# Side-chain variants of a nanobody against a cofactor biosynthesis protein

The target was a dinitrogenase iron-molybdenum cofactor biosynthesis domain-containing protein from Bacillota.

Target sequence: MIKVAFCSEDMQHVDAHFALSSNIVIYEFLPASFHRVKTKSFKSQTGQETETINERRLAERIEAIQDCDILYCSQIGSPAAARLINHNIFPMQTKENLLIEEAACRLQRMFHKNPPHWLENKFQRGGA

Starting nanobody, numbered sequentially rather than by an antibody scheme: AVQLQASGGGFVQPGGSLRLSCAASGFTSSIIAMGWFRQAPGKEREFVSAIGWSGGTTYYADSVKGRFTISRDNSKNTVYLQMNSLRAEDTATYYCAARAIDAGAGTTGRFYWGQGTQVTVSS

Predicted structure:
């Protein structure tokens, strides 16, 4: 099973910065389907700026998604991205304000399109 | 069989440059990212750089940002790490890694690892 975490303020769009996201919505991907399995909500902590508070904020979000394969957000800072990758979670970003369901559909298509064709299509694949 | 073939390591003086290559073959799953990790003697393996397969988003550890550049050639399923302004603390074994998702076979592995290539920066 593939699990993808989406950072969202409204639980409908991929529109939140990972470290500041109010909600993280988790989807499970099966071979031919996907569905929402969990939502994690976090207290918005504007105005707190100490290293300890920022580290705690980041750590609790990483823990909430520790079983996920991908994190999809609007923004993520370099230190946070490095920590996710070290926890085997790959961060993806979008500036398009995508609906979570559309982002999930795009991921499902990507998961199905790549394996046999693009590895075996060494003769020509149009530069992909 | 899945293979990640890394090359391009060597000895350089401080301030020098090297270019690492990693060619991927034998994958039946979707590769969503490729990247580089390094491990110096007595230290834990650490993230260096990664590039996303779609869209080409790149990530760098703070210690290498501005000095290293990751790129890819999709026609060859190869990623490159251009390492400039090398320092003694960059000395390590560099490992290529790929993150793949297998939608048809259930749970995917989190990373596939290549054999390391040694980079030594010394006077």
């Amino acid at each position: 099973m593939i699990k993808v975490a989406f950072c969202s303020e409204d639980m409908q769009h991929v529109d939140a910065h990972f470290a500041l996201s109010s909600n993280i919505v988790i989807y499970e991907f099966l071979p031919a389907s996907f569905h929402r399995v969990k939502t994690k909500s976090f207290k918005s902590q504007t105005g707190q700026e100490t290293e300890t508070i920022n580290e705690r904020r980041l750590a609790e979000r990483i823990e909430a998604i520790q079983d996920c394969d991908i994190l999809y957000c609007s923004q993520i800072g370099s230190p946070a991205a490095a920590r996710l990758i070290n926890h085997n979670i790959f961060p993806m970003q979008t500036k398009e304000n995508l609906l979570i369901e559309e982002a999930a559909c795009r991921l499902q298509r990507m998961f199905h399109k790549n394996p046999p064709h693009w590895l075996e299509n060494k003769f020509q694949r149009g530069g992909a | 069989a899945v293979q990640l073939q890394a090359s391009g390591g060597g000895f350089v003086q401080p301030g020098g440059s090297l270019r690492l290559s990693c060619a991927a073959s034998g994958f039946t799953s979707s590769i969503i990212a490729m990247g580089w990790f390094r491990q110096a003697p007595g230290k834990e393996r650490e993230f260096v750089s990664a590039i996303g397969w779609s869209g080409g988003t790149t990530y760098y550890a703070d210690s290498v940002k501005g000095r290293f550049t990751i790129s890819r050639d999709n026609s060859k399923n190869t990623v490159y790490l251009q390492m400039n302004s090398l320092r003694a603390e960059d000395t390590a074994t560099y490992y290529c890694a790929a993150r793949a998702i297998d939608a048809g076979a259930g749970t995917t592995g989190r990373f596939y690892w290549g054999q390391g290539t040694q980079v030594t920066v010394s006077s």

Every structure and outcome here reflects how a predictive model saw the interface, and none was measured in a laboratory.

## CDR1 and the first half of CDR3

Variant 1 put threonine in place of binder Ser29, which grazed target Pro115, and tyrosine in place of binder Arg110, which had no lasting contact. Predicted affinity was essentially unchanged, so the starting design remained the incumbent, the best design so far. The pose shifted and binder Ala103 met target His112, but neither new side chain engaged the target.

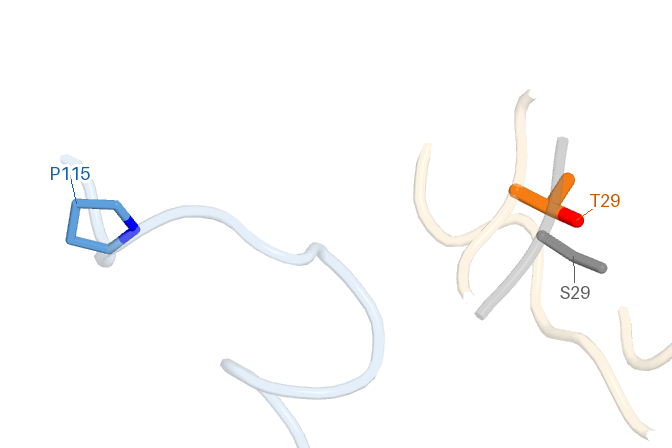
Threonine in place of binder Ser29 near target Pro115, with the old side chain gray, the new one orange and target residues blue. The close-ups each come from a single predicted structure, whose polar contacts are dashed; only those that persist from model to model count as bonds in the text.

Variant 2 combined aspartate in place of binder Ser29, beside target Pro115, with proline in place of binder Ile101, which lay against target Ile2 and Asp69. The calculation disfavored the pair and gave no reliable pose. Proline may have distorted CDR3 or removed useful packing, but its effect could not be separated from that of the new charge.

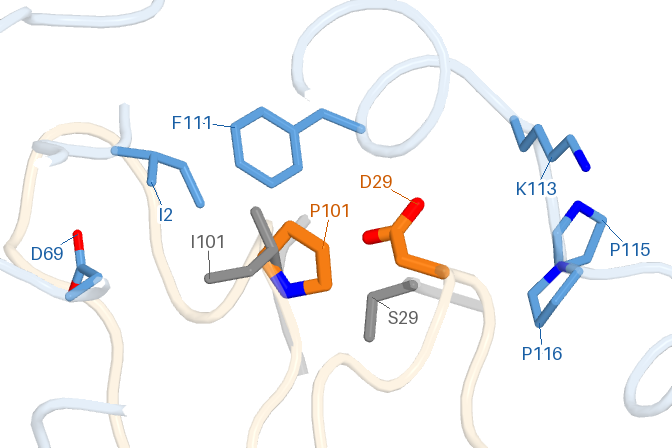
Proline in place of binder Ile101 and aspartate in place of Ser29, with target Ile2, Asp69, Phe111 and Pro115.

In variant 3, tyrosines stood in place of binder Gly26, which had no steady partner, and Thr28, which brushed target Pro115 and Pro116. Predicted affinity decreased. The complex was too uncertain for contacts to explain why, though two large rings might have altered the shape of CDR1.

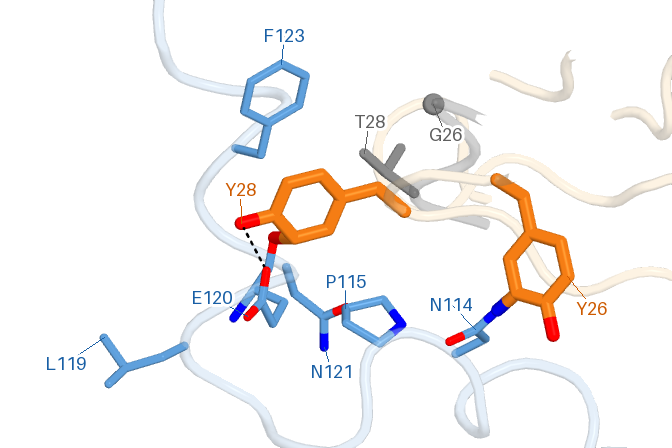
Tyrosines in place of binder Gly26 and Thr28, with target Asn114, Pro115, Leu119 and Phe123.

Variant 4 had a single mutation, leucine in place of binder Ile101, the neighbor of target Ile2 and Asp69. It was predicted to weaken binding, and no dependable pose emerged. Leucine matches isoleucine in size and is similarly hydrophobic, but branches one carbon farther from the backbone. Shape therefore seemed to matter here, a reading consistent with the proline variant.

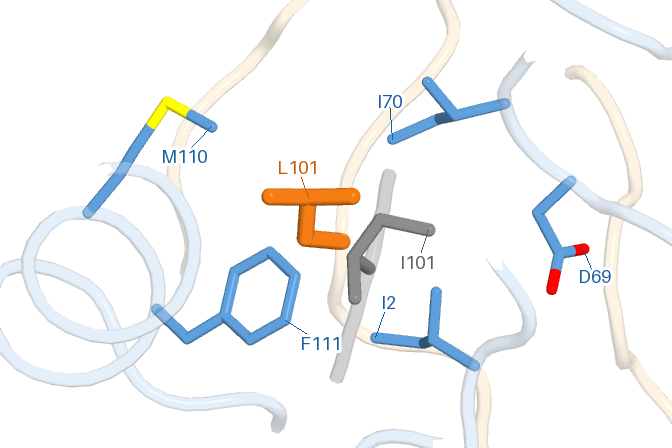
Leucine in place of binder Ile101, with target Ile2, Asp69, Ile70, Met110 and Phe111.

## Contacts across the three loops

Variant 5 introduced serine in place of binder Tyr59 and glutamate in place of Arg99. The tyrosine had rested on target Ala81, Ile85, Phe90 and Pro91, with hydrogen bonds to Gln93 and the Pro91 backbone. The arginine had formed a salt bridge with target Asp69, touched Asn88 and bonded to its backbone. Predicted affinity decreased sharply, and the nanobody could not be placed with confidence. Losing the ring and bringing a negative charge toward target Asp69 were both plausible causes.

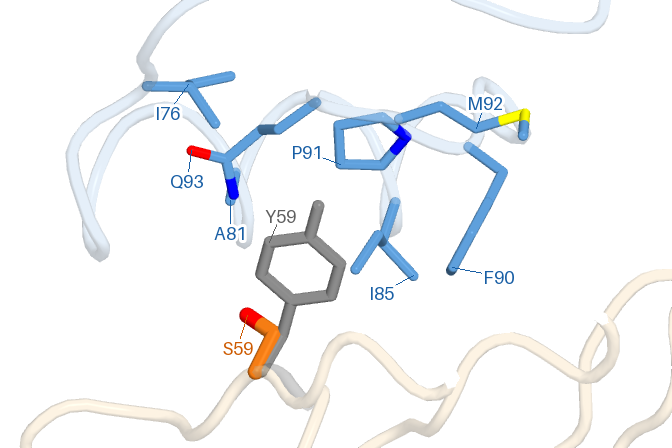
Serine in place of binder Tyr59, overlaid on the earlier pose, with target Ala81, Ile85, Phe90, Pro91 and Gln93.

Variant 6 carried phenylalanine in place of binder Ile31, which only skimmed target Asn114. It was disfavored by the calculation, and the starting design was still the incumbent. With no trustworthy pose, the cause remained unclear.

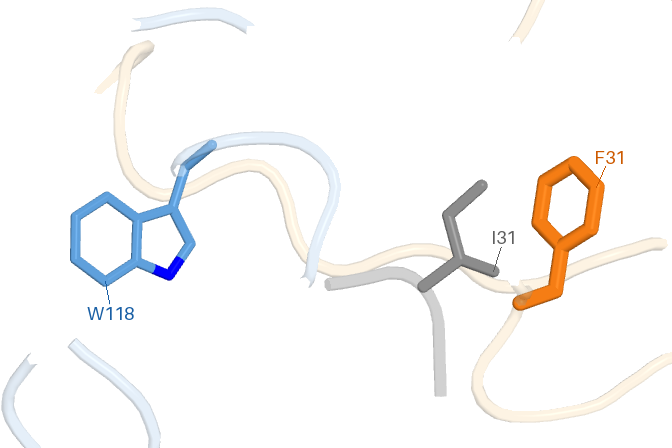
Phenylalanine in place of binder Ile31, with target Trp118.

Variant 7 put threonine in place of binder Ala105 and isoleucine in place of Gly109, both CDR3 positions without stable target contacts. The calculation strongly favored it, and it became the incumbent.

Binder Ile109 now packed against target Ile2, Asp69 and Ile70, while Thr105 found no partner. The pose shifted, bringing binder Ile32 onto target Phe111. Binder Ser30 lost its hydrogen bond to that residue's backbone, and binder Ile101 left target Ile2. Covering the target's nonpolar strand residues was the likeliest source of the gain, although neither mutation was tested alone.

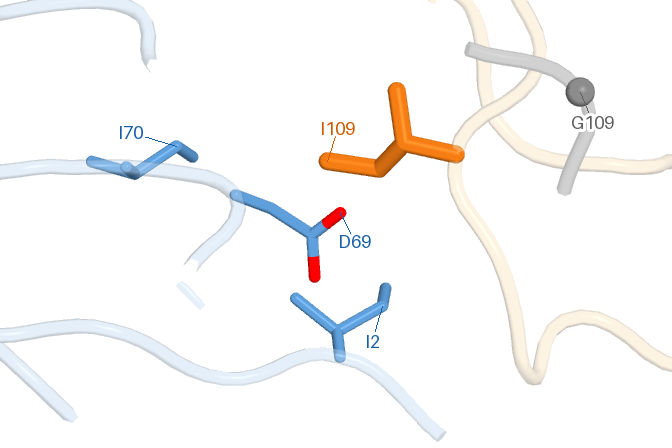
Isoleucine in place of binder Gly109, with the old binder overlaid on the new pose, beside target Ile2, Asp69 and Ile70.

Variant 8 had tryptophan in place of binder Thr108, which made glancing contact with target Met1 and Ile2. The calculation showed no clear preference, and the incumbent stayed. Hydrogen bonds appeared from the binder's Phe47 backbone to target Asn86 and from binder Arg99 to the target's Asp69 backbone. The indole itself touched as lightly as threonine had, suggesting that its extra surface went unused.

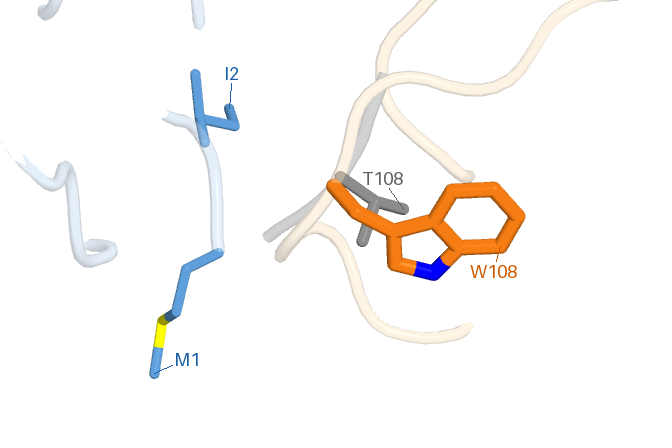
Tryptophan in place of binder Thr108, with target Met1 and Ile2.

## Around target Phe90 and Met110

Variant 9 put isoleucine in place of binder Tyr59, which spanned the target's Ala81 to Ile85 helix and Phe90 to Gln93 strand. It also had histidine in place of binder Arg99, which in this incumbent touched target Asn88 and bonded to its backbone. The pair was predicted to weaken binding and was dropped.

Binder Ile59 still met target Ala81, Ile85 and Pro91, but lacked the Phe90 contact and the tyrosine's hydrogen bonds. Binder His99 lost target Asn88 and, along with binder Thr57, leaned on target Phe90. The added packing apparently did not repay the polar contacts lost at the two positions.

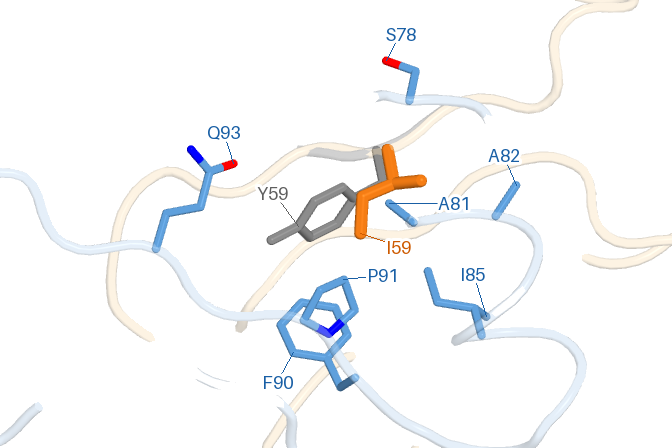
Isoleucine in place of binder Tyr59, with target Ala81, Ile85, Phe90, Pro91 and Gln93.

Variant 10 paired isoleucine in place of binder Gly52, which just reached target Phe90, with threonine in place of binder Tyr59, on the same helix and strand. It was heavily disfavored by the calculation, gave no credible pose and was set aside. Threonine probably could not span the surface that tyrosine covered, and crowding at position 52 may have added to the cost.

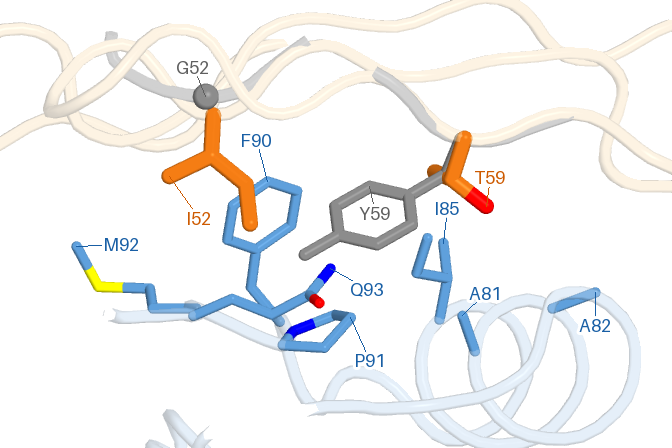
Threonine in place of binder Tyr59 and isoleucine in place of Gly52, overlaid on the earlier pose, with target Ile85, Phe90, Pro91 and Gln93.

In variant 11, aspartate stood in place of binder Ser30, then hydrogen-bonded to the backbone of target Met110, and tryptophan in place of the binder's own Phe111, which lay on target Asn88. Predicted affinity increased, and both mutations passed into the new incumbent.

Binder Asp30 packed against target Met110, and binder Trp111 reached target Phe90. Binder Arg99 moved its packing from target Asn88 to Phe90 and bonded to the Asp69 backbone, while the binder's Phe47 backbone bonded to target Asn86. The larger ring may have helped enclose Phe90, and an acid may have suited the nearby target Lys113, but the contributions were not separated.

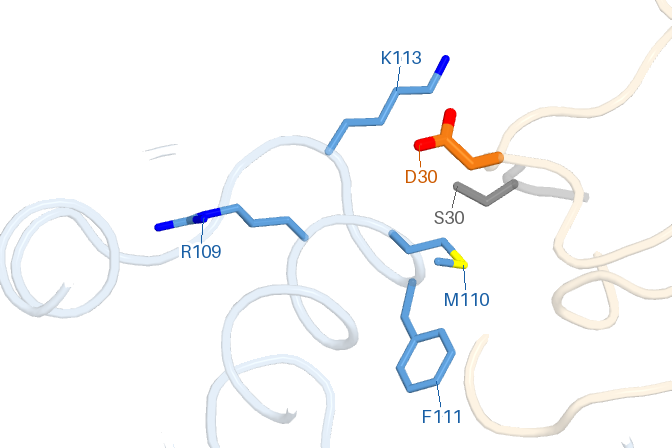
Aspartate in place of binder Ser30, with target Arg109, Met110, Phe111 and Lys113.

Variant 12 put aspartate in place of binder Gly52, still in marginal contact with target Phe90. This single mutation was predicted to strengthen binding, and the variant became the incumbent. Asp52 settled against the Phe90 ring, and binder Arg99 gained a hydrogen bond to target Asn88. An acid is an unusual partner for phenylalanine, but its short side chain may have filled a gap and helped orient the arginine. Whether the charge mattered was unresolved, since isoleucine had been tried here only with Tyr59 removed.

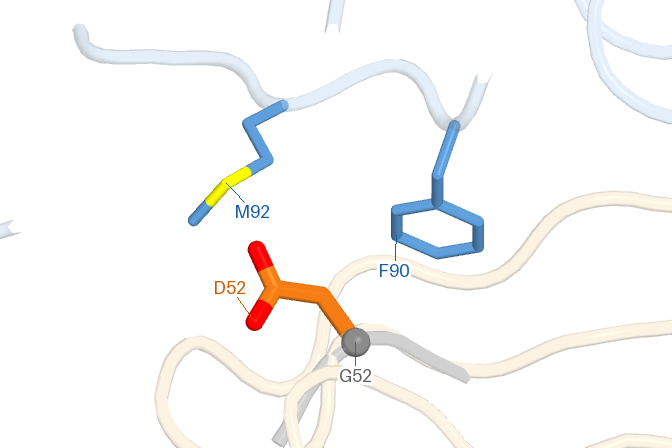
Aspartate in place of binder Gly52, with target Phe90 and Met92.

## Around target Ile2, Asp69 and Phe111

Variant 13 had tyrosine in place of binder Ser29, which now skirted target Met110, Phe111 and Lys113, and asparagine in place of binder Ile109, which sat against target Ile2, Asp69 and Phe111. Predicted affinity decreased greatly, and the incumbent was kept.

Tyr29 found no steady partner, and Asn109 only grazed target Asp69. Binder Ile32 and Ile101 picked up target Ile70 and Ile2 respectively, but other contacts lapsed, including the new bond from binder Arg99 to target Asn88. A polar amide probably served this largely nonpolar patch poorly, though the tyrosine could have contributed.

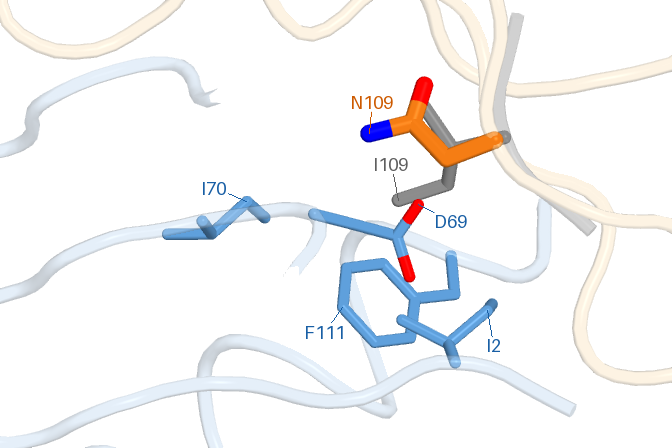
Asparagine in place of binder Ile109, with target Ile2, Asp69, Ile70 and Phe111.

Variant 14 introduced tyrosine in place of binder Arg99 and valine in place of Ala103. The arginine had lain on target Phe90 and bonded to Asn88 and the backbones of Asp69 and Asn88, whereas the alanine had no lasting contact. Predicted affinity stayed about level, and neither mutation was retained. Tyr99 preserved the backbone bonds and Phe90 packing and also rested on Asp69, while Val103 remained unengaged. Reach and hydrogen bonding thus seemed more important here than positive charge.

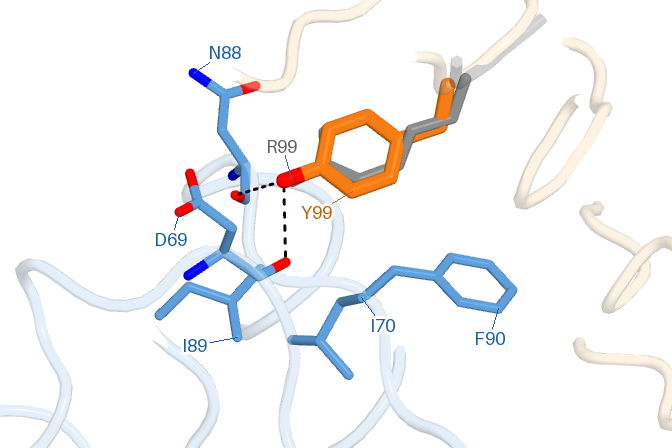
Tyrosine in place of binder Arg99, with target Asp69, Asn88 and Phe90.

Variant 15 combined isoleucine in place of binder Thr108, which brushed target Met1 and Ile2, with tyrosine in place of binder Ile109, the partner of target Ile2, Asp69 and Phe111. The calculation strongly disfavored it, and the incumbent stood.

Ile108 held no contact, while Tyr109 met target Ile2, Asp69 and Ile70 but not Phe111. Among other rearrangements, binder Arg99 shifted its packing from target Phe90 back to Asn88. The ring may have been too bulky to seat the loop well, but the contacts did not fully explain so large a loss.

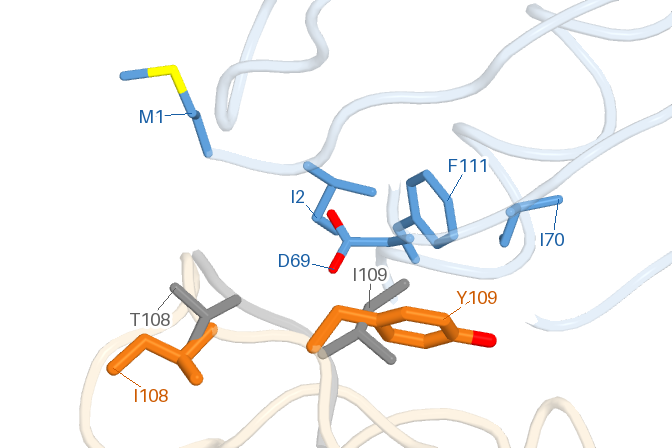
Tyrosine in place of binder Ile109 and isoleucine in place of Thr108, with target Met1, Ile2, Asp69, Ile70 and Phe111.

Variant 16 put valine in place of binder Ile32, which rested on target Met110 and Phe111. Predicted binding was much the same, and the incumbent remained. Val32 kept only Met110, binder Ile109 also lost target Phe111, and binder Ile101 regained target Ile2. The neighboring hydrophobic side chains appeared able to redistribute their packing around a missing carbon.

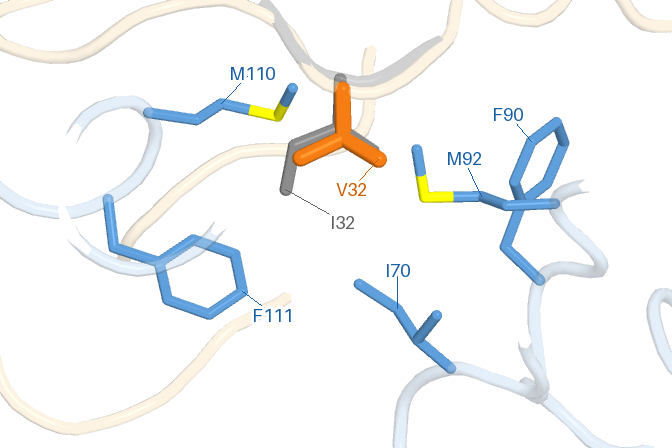
Valine in place of binder Ile32, with target Ile70, Phe90, Met92, Met110 and Phe111.

## The whole interface

Variant 12 was the best design overall, strongly favored by the calculation over the start. It carried aspartates in place of Ser30 and Gly52, threonine in place of Ala105, isoleucine in place of Gly109 and tryptophan in place of Phe111. Its interface was predicted with confidence, and the final model also showed a salt bridge from binder Asp30 to target Lys113 and a hydrogen bond from binder Trp111 to target Asn88.

Final sequence: AVQLQASGGGFVQPGGSLRLSCAASGFTSDIIAMGWFRQAPGKEREFVSAIDWSGGTTYYADSVKGRFTISRDNSKNTVYLQMNSLRAEDTATYYCAARAIDAGTGTTIRWYWGQGTQVTVSS

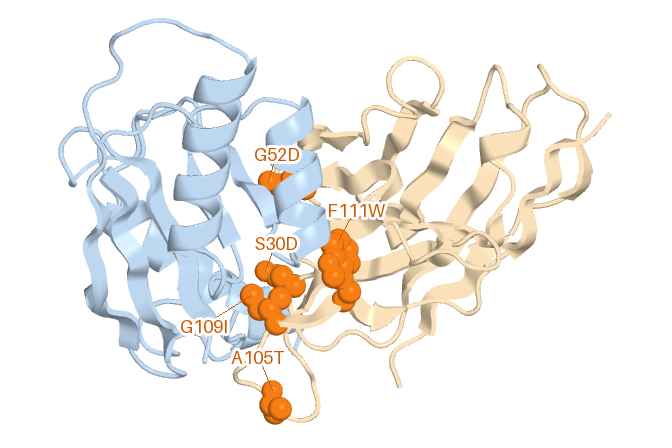
The whole final complex, with the target pale blue, the binder pale orange and side chains that differ from the start as orange spheres.

The predictions favored a binder that surrounded target Phe90 and hydrogen-bonded to nearby groups. Binder Tyr59 supplied both a ring and a hydroxyl, and every variant lacking it was disfavored, although each carried a second mutation. Aspartate was preferred to glycine at binder position 52, and position 99 accepted a long hydrogen-bond donor, either arginine or tyrosine. Binder Trp111 and Asp30 were favored as a pair, while the unvaried framework residues Phe37 and Phe47 covered target Ile85.

On the patch around target Ile2, Met110 and Phe111, the predictions favored β-branched hydrophobic side chains: isoleucine at binder positions 101 and 109, and isoleucine or valine at 32. They argued against leucine at 101, phenylalanine at 31 and paired tyrosines at 26 and 28. On evidence from double mutations, they also argued against proline at 101, glutamate or histidine at 99, and asparagine or tyrosine at 109. Extra bulk that found no firm partner, as at binder positions 108 and 110, brought no predicted gain.